Biochemist: What surface of the target does this nanobody cover?

Structural biologist: A mostly helical face of a DUF2249 domain-containing protein from Oxalobacteraceae, where nonpolar and aromatic side chains lie among charged ones. Nothing here is measured at the bench: both the structures and the effect of each substitution are computed predictions.

Biochemist: The target sequence is: MRTSTPADDPLQWPATLLDVGGLEAPEPMVRILEALDTLPERGSLRVLIDREPHPLYRVLERYEFRHRTCPTGDGRYELLIWQVPLSSAA

The starting nanobody is: QVQLVESGGGLVQAGGSLRLSCAASRSDFHLAVMGWYRQAPGKQRELVADILGGIRKRYADSVKGRFTIARDNAKNTAYLQMNSLKPEDTAVYYCNADILGHDDRELWGQGTQVTVSS

Predicted complex (target, then binder):
């Protein structure tokens, strides 16, 4: 069923690509958090990462980010992160 | 061994201002979320404010518009500017931070007393 507009679909928002594969801890998490700090309204962050980043999920929930994590076909993970706009609360 | 060192507490008249600082004792760690909690006698510890990297911030409803959190990542230091202080802001304020990259660990400061007299 159709929602309000295509601009409300995070899959259609501009995506910043961040590939943190091959980096040693804690660098993948550091880079993800830096990107999230400046993520624009109606922007999304697409992350390629070697392991599922379970410690990140607590931080995402604290700051009301939503996410979708999917394994890739090559043993890595793709993580899409976005934030629910405040306008949806009113 | 990393420790959080708080400063800036004290006694102030209602309506006054204080600025808290919280610094990591070492600079070779990445601290993710930094922030303050407070605890008044007989009450549960509550979140006051926290900050992600320098831009994204959260505030308790009771302090919005009066308190401002910021951080200086070069110094691994967070600041809490507390304006328009009220007697109900009286509490011990504890700095808190998350260390990234190994264990999911929290660090806590020793606490600094803020007393707001009427």
């Amino acid at each position: 069923m159709r929602t309000s507009t295509p601009a409300d679909d995070p899959l259609q928002w501009p995506a910043t690509l961040l590939d943190v594969g091959g980096l040693e801890a804690p660098e993948p998490m550091v880079r993800i958090l830096e990107a999230l700090d400046t993520l624009p309204e109606r922007g999304s962050l697409r992350v390629l990462i070697d392991r599922e980043p379970h410690p990140l999920y607590r931080v995402l929930e604290r700051y009301e980010f939503r996410h979708r994590t999917c394994p890739t076909g090559d043993g890595r993970y793709e993580l899409l992160i976005w934030q629910v706009p405040l306008s949806s609360a009113a | 061994q990393v420790q959080l060192v708080e400063s800036g507490g004290g006694l102030v008249q209602a309506g006054g201002s204080l600025r808290l600082s919280c610094a990591a004792s070492r600079s070779d760690f990445h601290l993710a979320v930094m922030g303050w909690y407070r605890q008044a006698p007989g009450k549960q510890r509550e979140l006051v404010a926290d900050i992600l990297g320098g831009i994204r911030k959260r505030y308790a409803d009771s302090v919005k518009g009066r308190f401002t959190i910021a951080r200086d990542n070069a110094k691994n230091t967070a600041y809490l500017q507390m304006n328009s202080l009220k007697p109900e802001d009286t509490a011990v304020y504890y700095c808190n931070a998350d260390i990234l990259g190994h264990d999911d660990r929290e660090l806590w400061g020793q606490g600094t007393q803020v007393t707001v007299s009427s």

Numbering sequentially along each chain, rather than by an antibody scheme, where do they meet?

Structural biologist: The binder's CDR2 lies against the target's L36, D37, R62, Y63 and F65. CDR1 touches the target's V30, V59, R62 and Y63. In CDR3, D98 pairs with the target's R58 and R62, and L100 rests on its M29 and L33.

Biochemist: What happens with R56→V and K57→F, in the binder's CDR2?

Structural biologist: They are predicted to impair binding severely. R56 hydrogen-bonds to the target's Q83 and the backbone of its L36 and L39, while lying against Y63 and F65. K57 only grazes Y63. The mutant has no reliable pose, so I can only infer that valine is too short to replace arginine. The starting design remains the current lead.

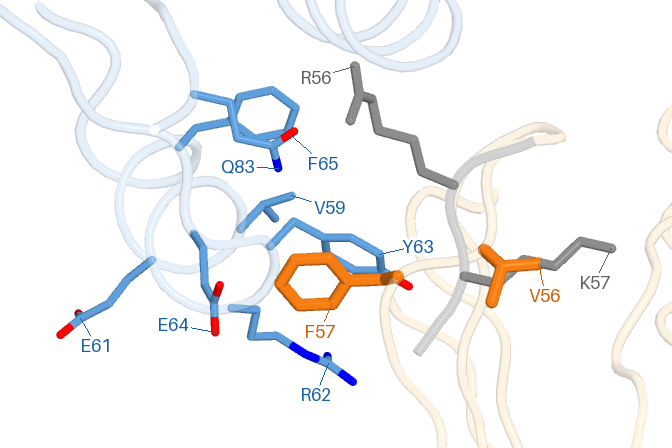
R56→V and K57→F laid onto the earlier pose near the target's Y63, F65 and Q83, with old side chains gray, new ones orange and target residues blue. Only one of the repeated predictions is pictured each time, with dashes for its possible hydrogen bonds; the text goes by what most predictions agree on, which may be fewer bonds.

Biochemist: And A32→V in CDR1 with L100→E in CDR3?

Structural biologist: The modelled interface deteriorates sharply, and the binder cannot be placed with confidence. L100 lies on the target's M29 and L33, whereas A32 just brushes L33. A carboxylate probably suits that greasy patch poorly, though the valine may contribute. Neither is kept.

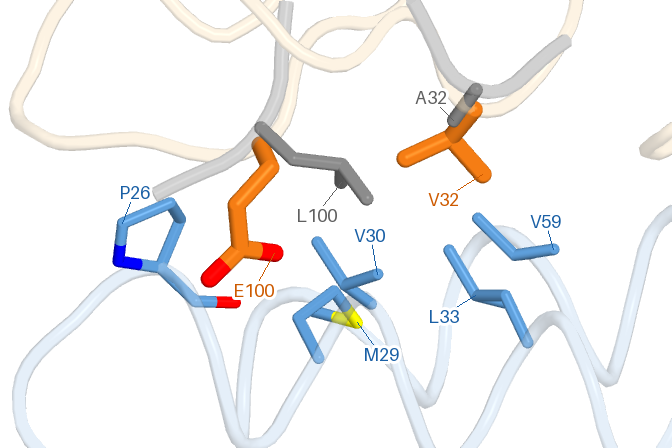
L100→E and A32→V near the target's M29, V30 and L33.

Biochemist: How about R56→F with G101→L in CDR3?

Structural biologist: That pair is predicted to impair binding, so it is dropped. F56 lies against the target's L36, D37, Y63, F65 and Q83, but makes none of arginine's hydrogen bonds. The binder's G53 and I55 also lose their backbone bonds to the target's D37. L101 settles on the target's P26, yet the new packing apparently cannot offset those losses here.

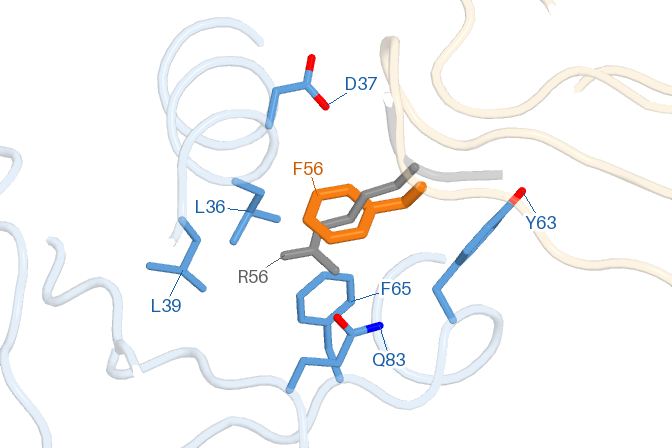
R56→F among the target's L36, D37, Y63 and F65.

Biochemist: What of V33→T in CDR1 with G101→T?

Structural biologist: Predicted binding is essentially unchanged. V33 sits against the target's V59, R62 and Y63, while the more polar threonine only skims V59 and R62. T101 finds no stable partner. The target's R62 trades its salt bridge with the binder's D50 for one with E106, which may even things out. The current lead stays.

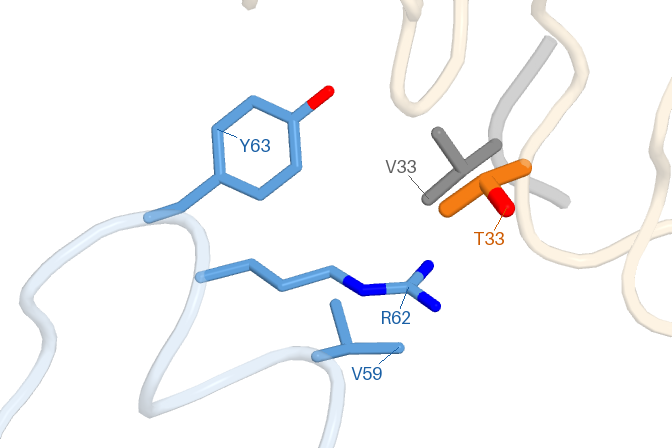
V33→T beside the target's V59, R62 and Y63.

Biochemist: What do G54→L in CDR2 and D103→T and D104→L in CDR3 do?

Structural biologist: Together they are predicted to improve binding, and this mutant becomes the current lead. Neither aspartate has a lasting contact, but L104 now rests on the target's helical P55, which T103 lightly touches. L54 keeps glycine's backbone hydrogen bond to the target's D37. Trading idle charges for nonpolar contact is a plausible reason, though no substitution is isolated.

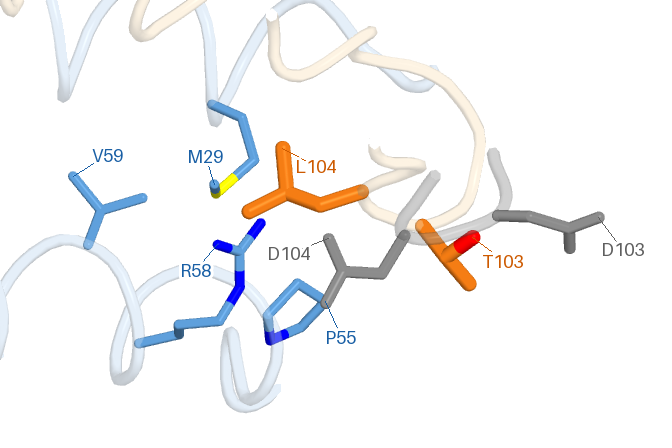
D104→L and D103→T near the target's P55, R58 and V59.

Biochemist: On that background, what about R56→I with H102→E in CDR3?

Structural biologist: The modelled interface deteriorates. I56 contacts the target's L36, Y63 and F65 but gives up arginine's hydrogen bonds, and the binder's I51 and L52 lose their backbone bonds to Y63. E102 merely grazes the target's A25 and P55. In this setting, polar contacts seem to be lost with little in return, and the pair is set aside.

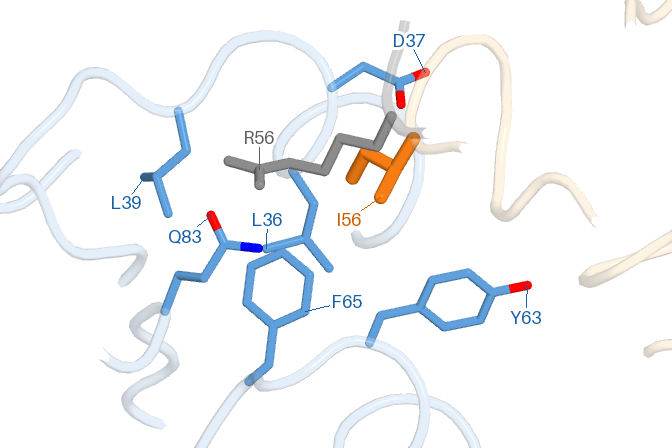
R56→I beside the target's L36, Y63 and F65.

Biochemist: And L52→I with R56→H, both in CDR2?

Structural biologist: These are predicted to impair binding heavily, leaving the current lead in place. L52 normally lies against the target's L36 and Y63, with a backbone bond to Y63, so two well-connected positions change at once. No dependable pose emerges to show which matters more.

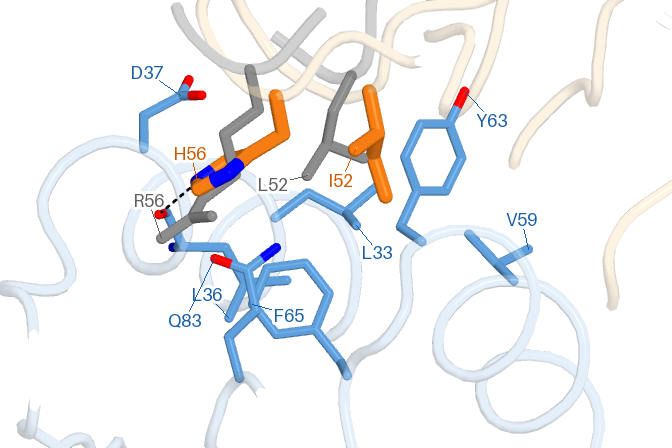
R56→H and L52→I near the target's L36, D37, Y63 and F65.

Biochemist: What comes of D98→E and L100→I in CDR3?

Structural biologist: The modelled interface improves, and both are carried forward. E98 keeps the salt bridges to the target's R58 and R62, using a longer side chain. I100 retains leucine's contacts with the target's M29 and V30 but exchanges L33 for P26. The binder's H102 also settles against the target's A25, and R56 gains a bond to the backbone of the target's D37. Preserving the chemistry while adjusting shape may seat the loop better.

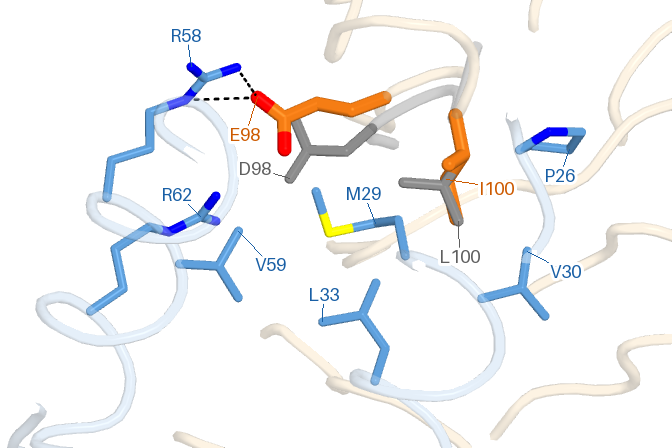
L100→I and D98→E with the target's P26, M29, V30, R58 and R62.

Biochemist: What does I55→K do by itself, in CDR2?

Structural biologist: It is predicted to improve binding and joins the current lead. The lysine itself hardly touches the target's D37, losing the backbone bond I55 makes there. Instead, the binder's framework K75 forms a salt bridge with D37, and L52 and I100 gain contact with the target's L33, although some backbone bonds to Y63 disappear. Positive charge near D37 may help, but the effect looks indirect.

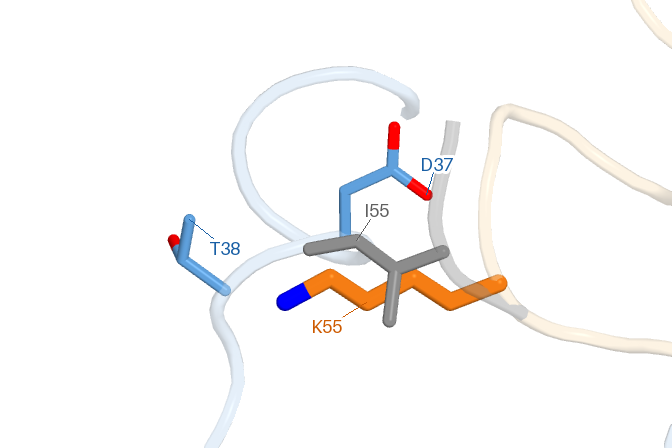
I55→K next to the target's D37 and T38.

Biochemist: How do R56→I and H102→E fare on this background?

Structural biologist: This time the modelled interface improves, giving a new current lead. I56 again replaces arginine's hydrogen bonds with nonpolar contact on the target's L36, Y63 and F65. But E102, unlike the histidine resting on A25, now forms a salt bridge with R51 in a target loop. The binder's I100 shifts onto the target's P55 and L56, and K55 gains a backbone bond to D37 as the K75 bridge goes. The intervening substitutions at 55, 98 and 100 presumably let the same pair sit differently.

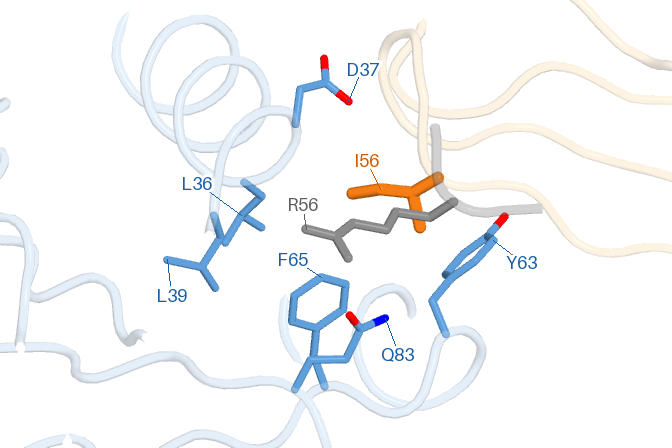
R56→I with the target's L36, Y63, F65 and Q83.

Biochemist: What about K55→N and R58→D in the binder's CDR2?

Structural biologist: A large deterioration of the modelled interface rules them out. N55 adds hydrogen bonds to the target's D37, and D58 removes a positive charge from beside the target's R62, both attractive on paper. However, the binder's R58 also stacks against R62 and Y63, whereas aspartate scarcely reaches Y63. I100 also leaves the target's P55, L56 and V59. The lost packing may outweigh the polar gains.

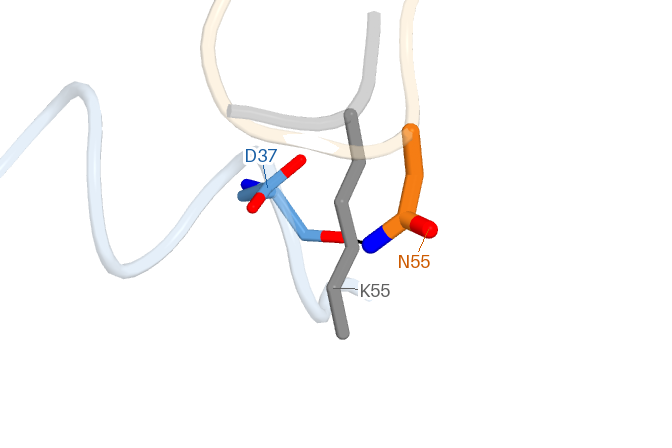
K55→N beside the target's D37.

Biochemist: And I56→L alone?

Structural biologist: It is predicted to impair binding greatly, so isoleucine stays. Leucine still meets the target's Y63 and F65 but misses L36. Over in CDR3, I100 slides from the target's P55, L56 and V59 toward P26 and V30. Moving one branch point seems enough to alter how the whole binder sits.

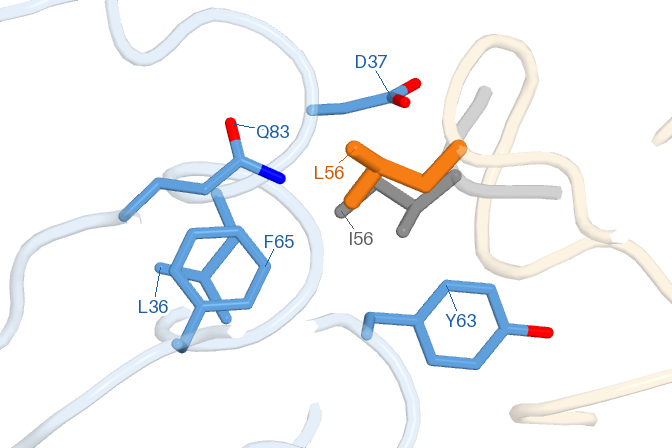
I56→L near the target's L36, Y63 and F65.

Biochemist: What happens with H30→A in CDR1 and D50→M in CDR2?

Structural biologist: The modelled interface deteriorates badly, and neither is adopted. H30 spreads across the target's P26, M29, V30 and L33, while alanine only brushes P26. M50 still touches the target's Y63 but loses aspartate's hydrogen bond to it. Either loss could be responsible.

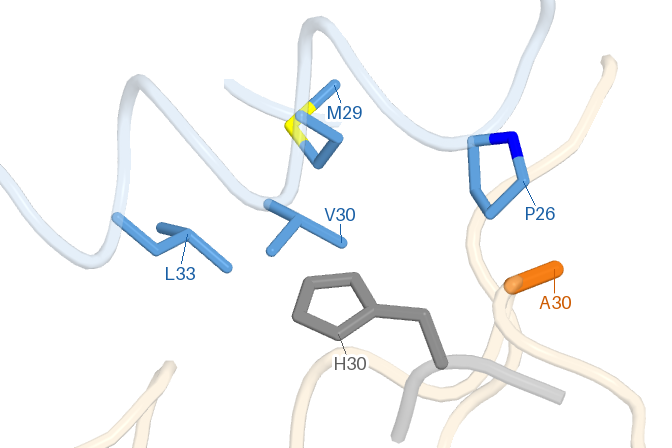
H30→A by the target's P26, M29, V30 and L33.

Biochemist: And the binder's A32→P, R58→M and E102→D, one in each CDR?

Structural biologist: The trio is predicted to impair binding substantially. P32 gains firmer contact with the target's L33, but M58 keeps only Y63 and lets go of R62. D102, perhaps too short, no longer bridges to the target's R51, and E98 loses its bridge to R62 as D50 gains one. The blame cannot be divided, and the current lead stands.

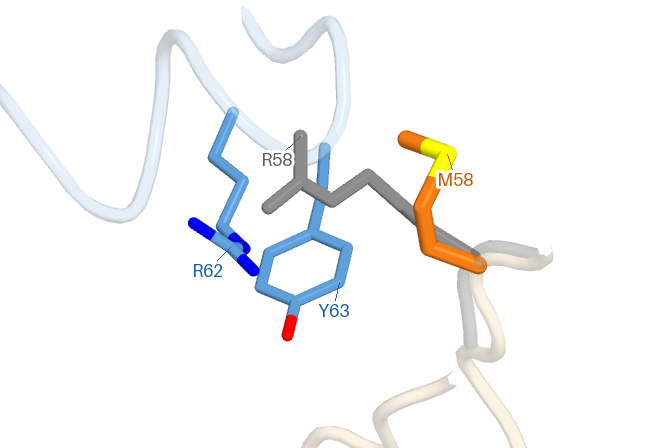
The binder's R58→M beside the target's R62 and Y63.

Biochemist: What about G53→A in CDR2 with G101→D and E102→R in CDR3?

Structural biologist: Here the modelled interface deteriorates steeply, so all are discarded. A53 only grazes the target's L33 and D37, and neither D101 nor R102 holds a contact. Reversing the charge at 102 removes the salt bridge with the target's R51, a likely cost, though replacing the glycines could also strain the loops.

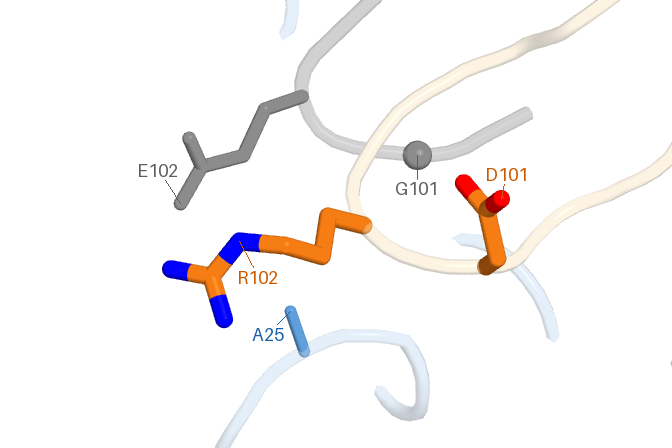
E102→R and G101→D near the target's A25, with the old binder laid onto the new pose.

Biochemist: And L52→I on its own?

Structural biologist: It is predicted to impair binding severely, so leucine remains. Both isomers lie against the target's L33 and Y63, so the local contacts do not explain it. The visible difference is that the binder's I100 again leaves the target's P55, L56 and V59, suggesting a shift in pose.

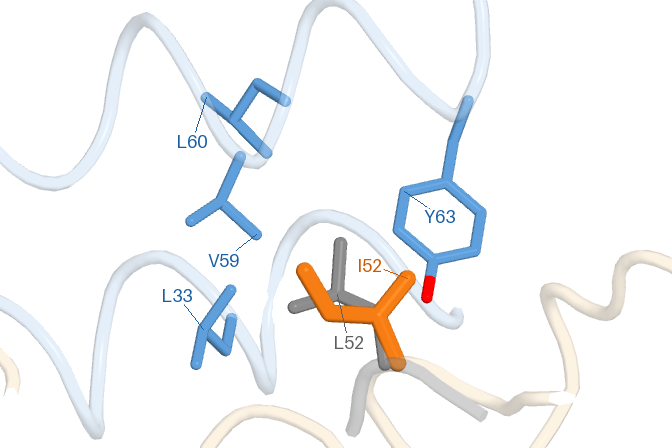
L52→I near the target's L33, V59 and Y63.

Biochemist: Which design is best overall?

Structural biologist: The one carrying G54→L, I55→K, R56→I, D98→E, L100→I, H102→E, D103→T and D104→L. Its modelled interface is confident and greatly improved over the start.

Its sequence is: QVQLVESGGGLVQAGGSLRLSCAASRSDFHLAVMGWYRQAPGKQRELVADILGLKIKRYADSVKGRFTIARDNAKNTAYLQMNSLKPEDTAVYYCNAEIIGETLRELWGQGTQVTVSS

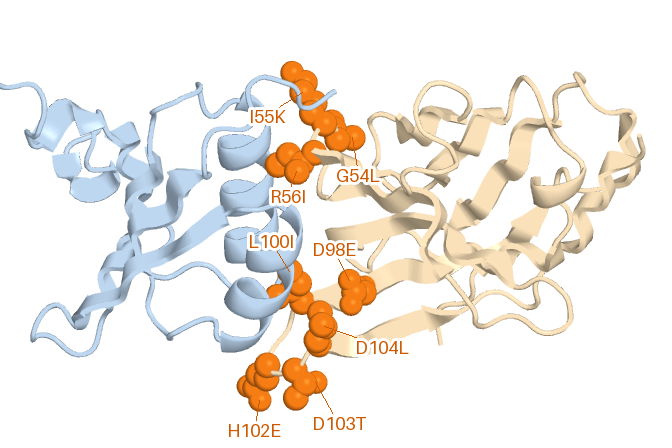
The final complex, with the target pale blue, the binder pale orange and side chains that differ from the start as orange spheres.

Biochemist: So what does this target want from a binder?

Structural biologist: The predictions favor precisely shaped nonpolar side chains: leucine at binder position 52 against the target's L33 and Y63, isoleucine at 56 against its L36, Y63 and F65, and isoleucine at 100 against its M29, P55, L56 and V59, with the binder's L104 also on V59. The binder's H30 covers the target's patch from P26 to L33.

Around that core, they favor glutamates at 98 and 102, facing the target's R62 and R51, and lysine at 55 near its D37. They also keep the binder's D50 hydrogen-bonded to Y63 and its R58 against R62 and Y63, despite the like charge.

They disfavor swapping leucine and isoleucine at 52 or 56 in the final design. Mutants that put a charge at 100, shrink 30 or 58, or shorten or reverse the acid at 102 also fare poorly, though each carries other substitutions. Background matters too: isoleucine at 56 with glutamate at 102 is favored only after positions 55, 98 and 100 have changed.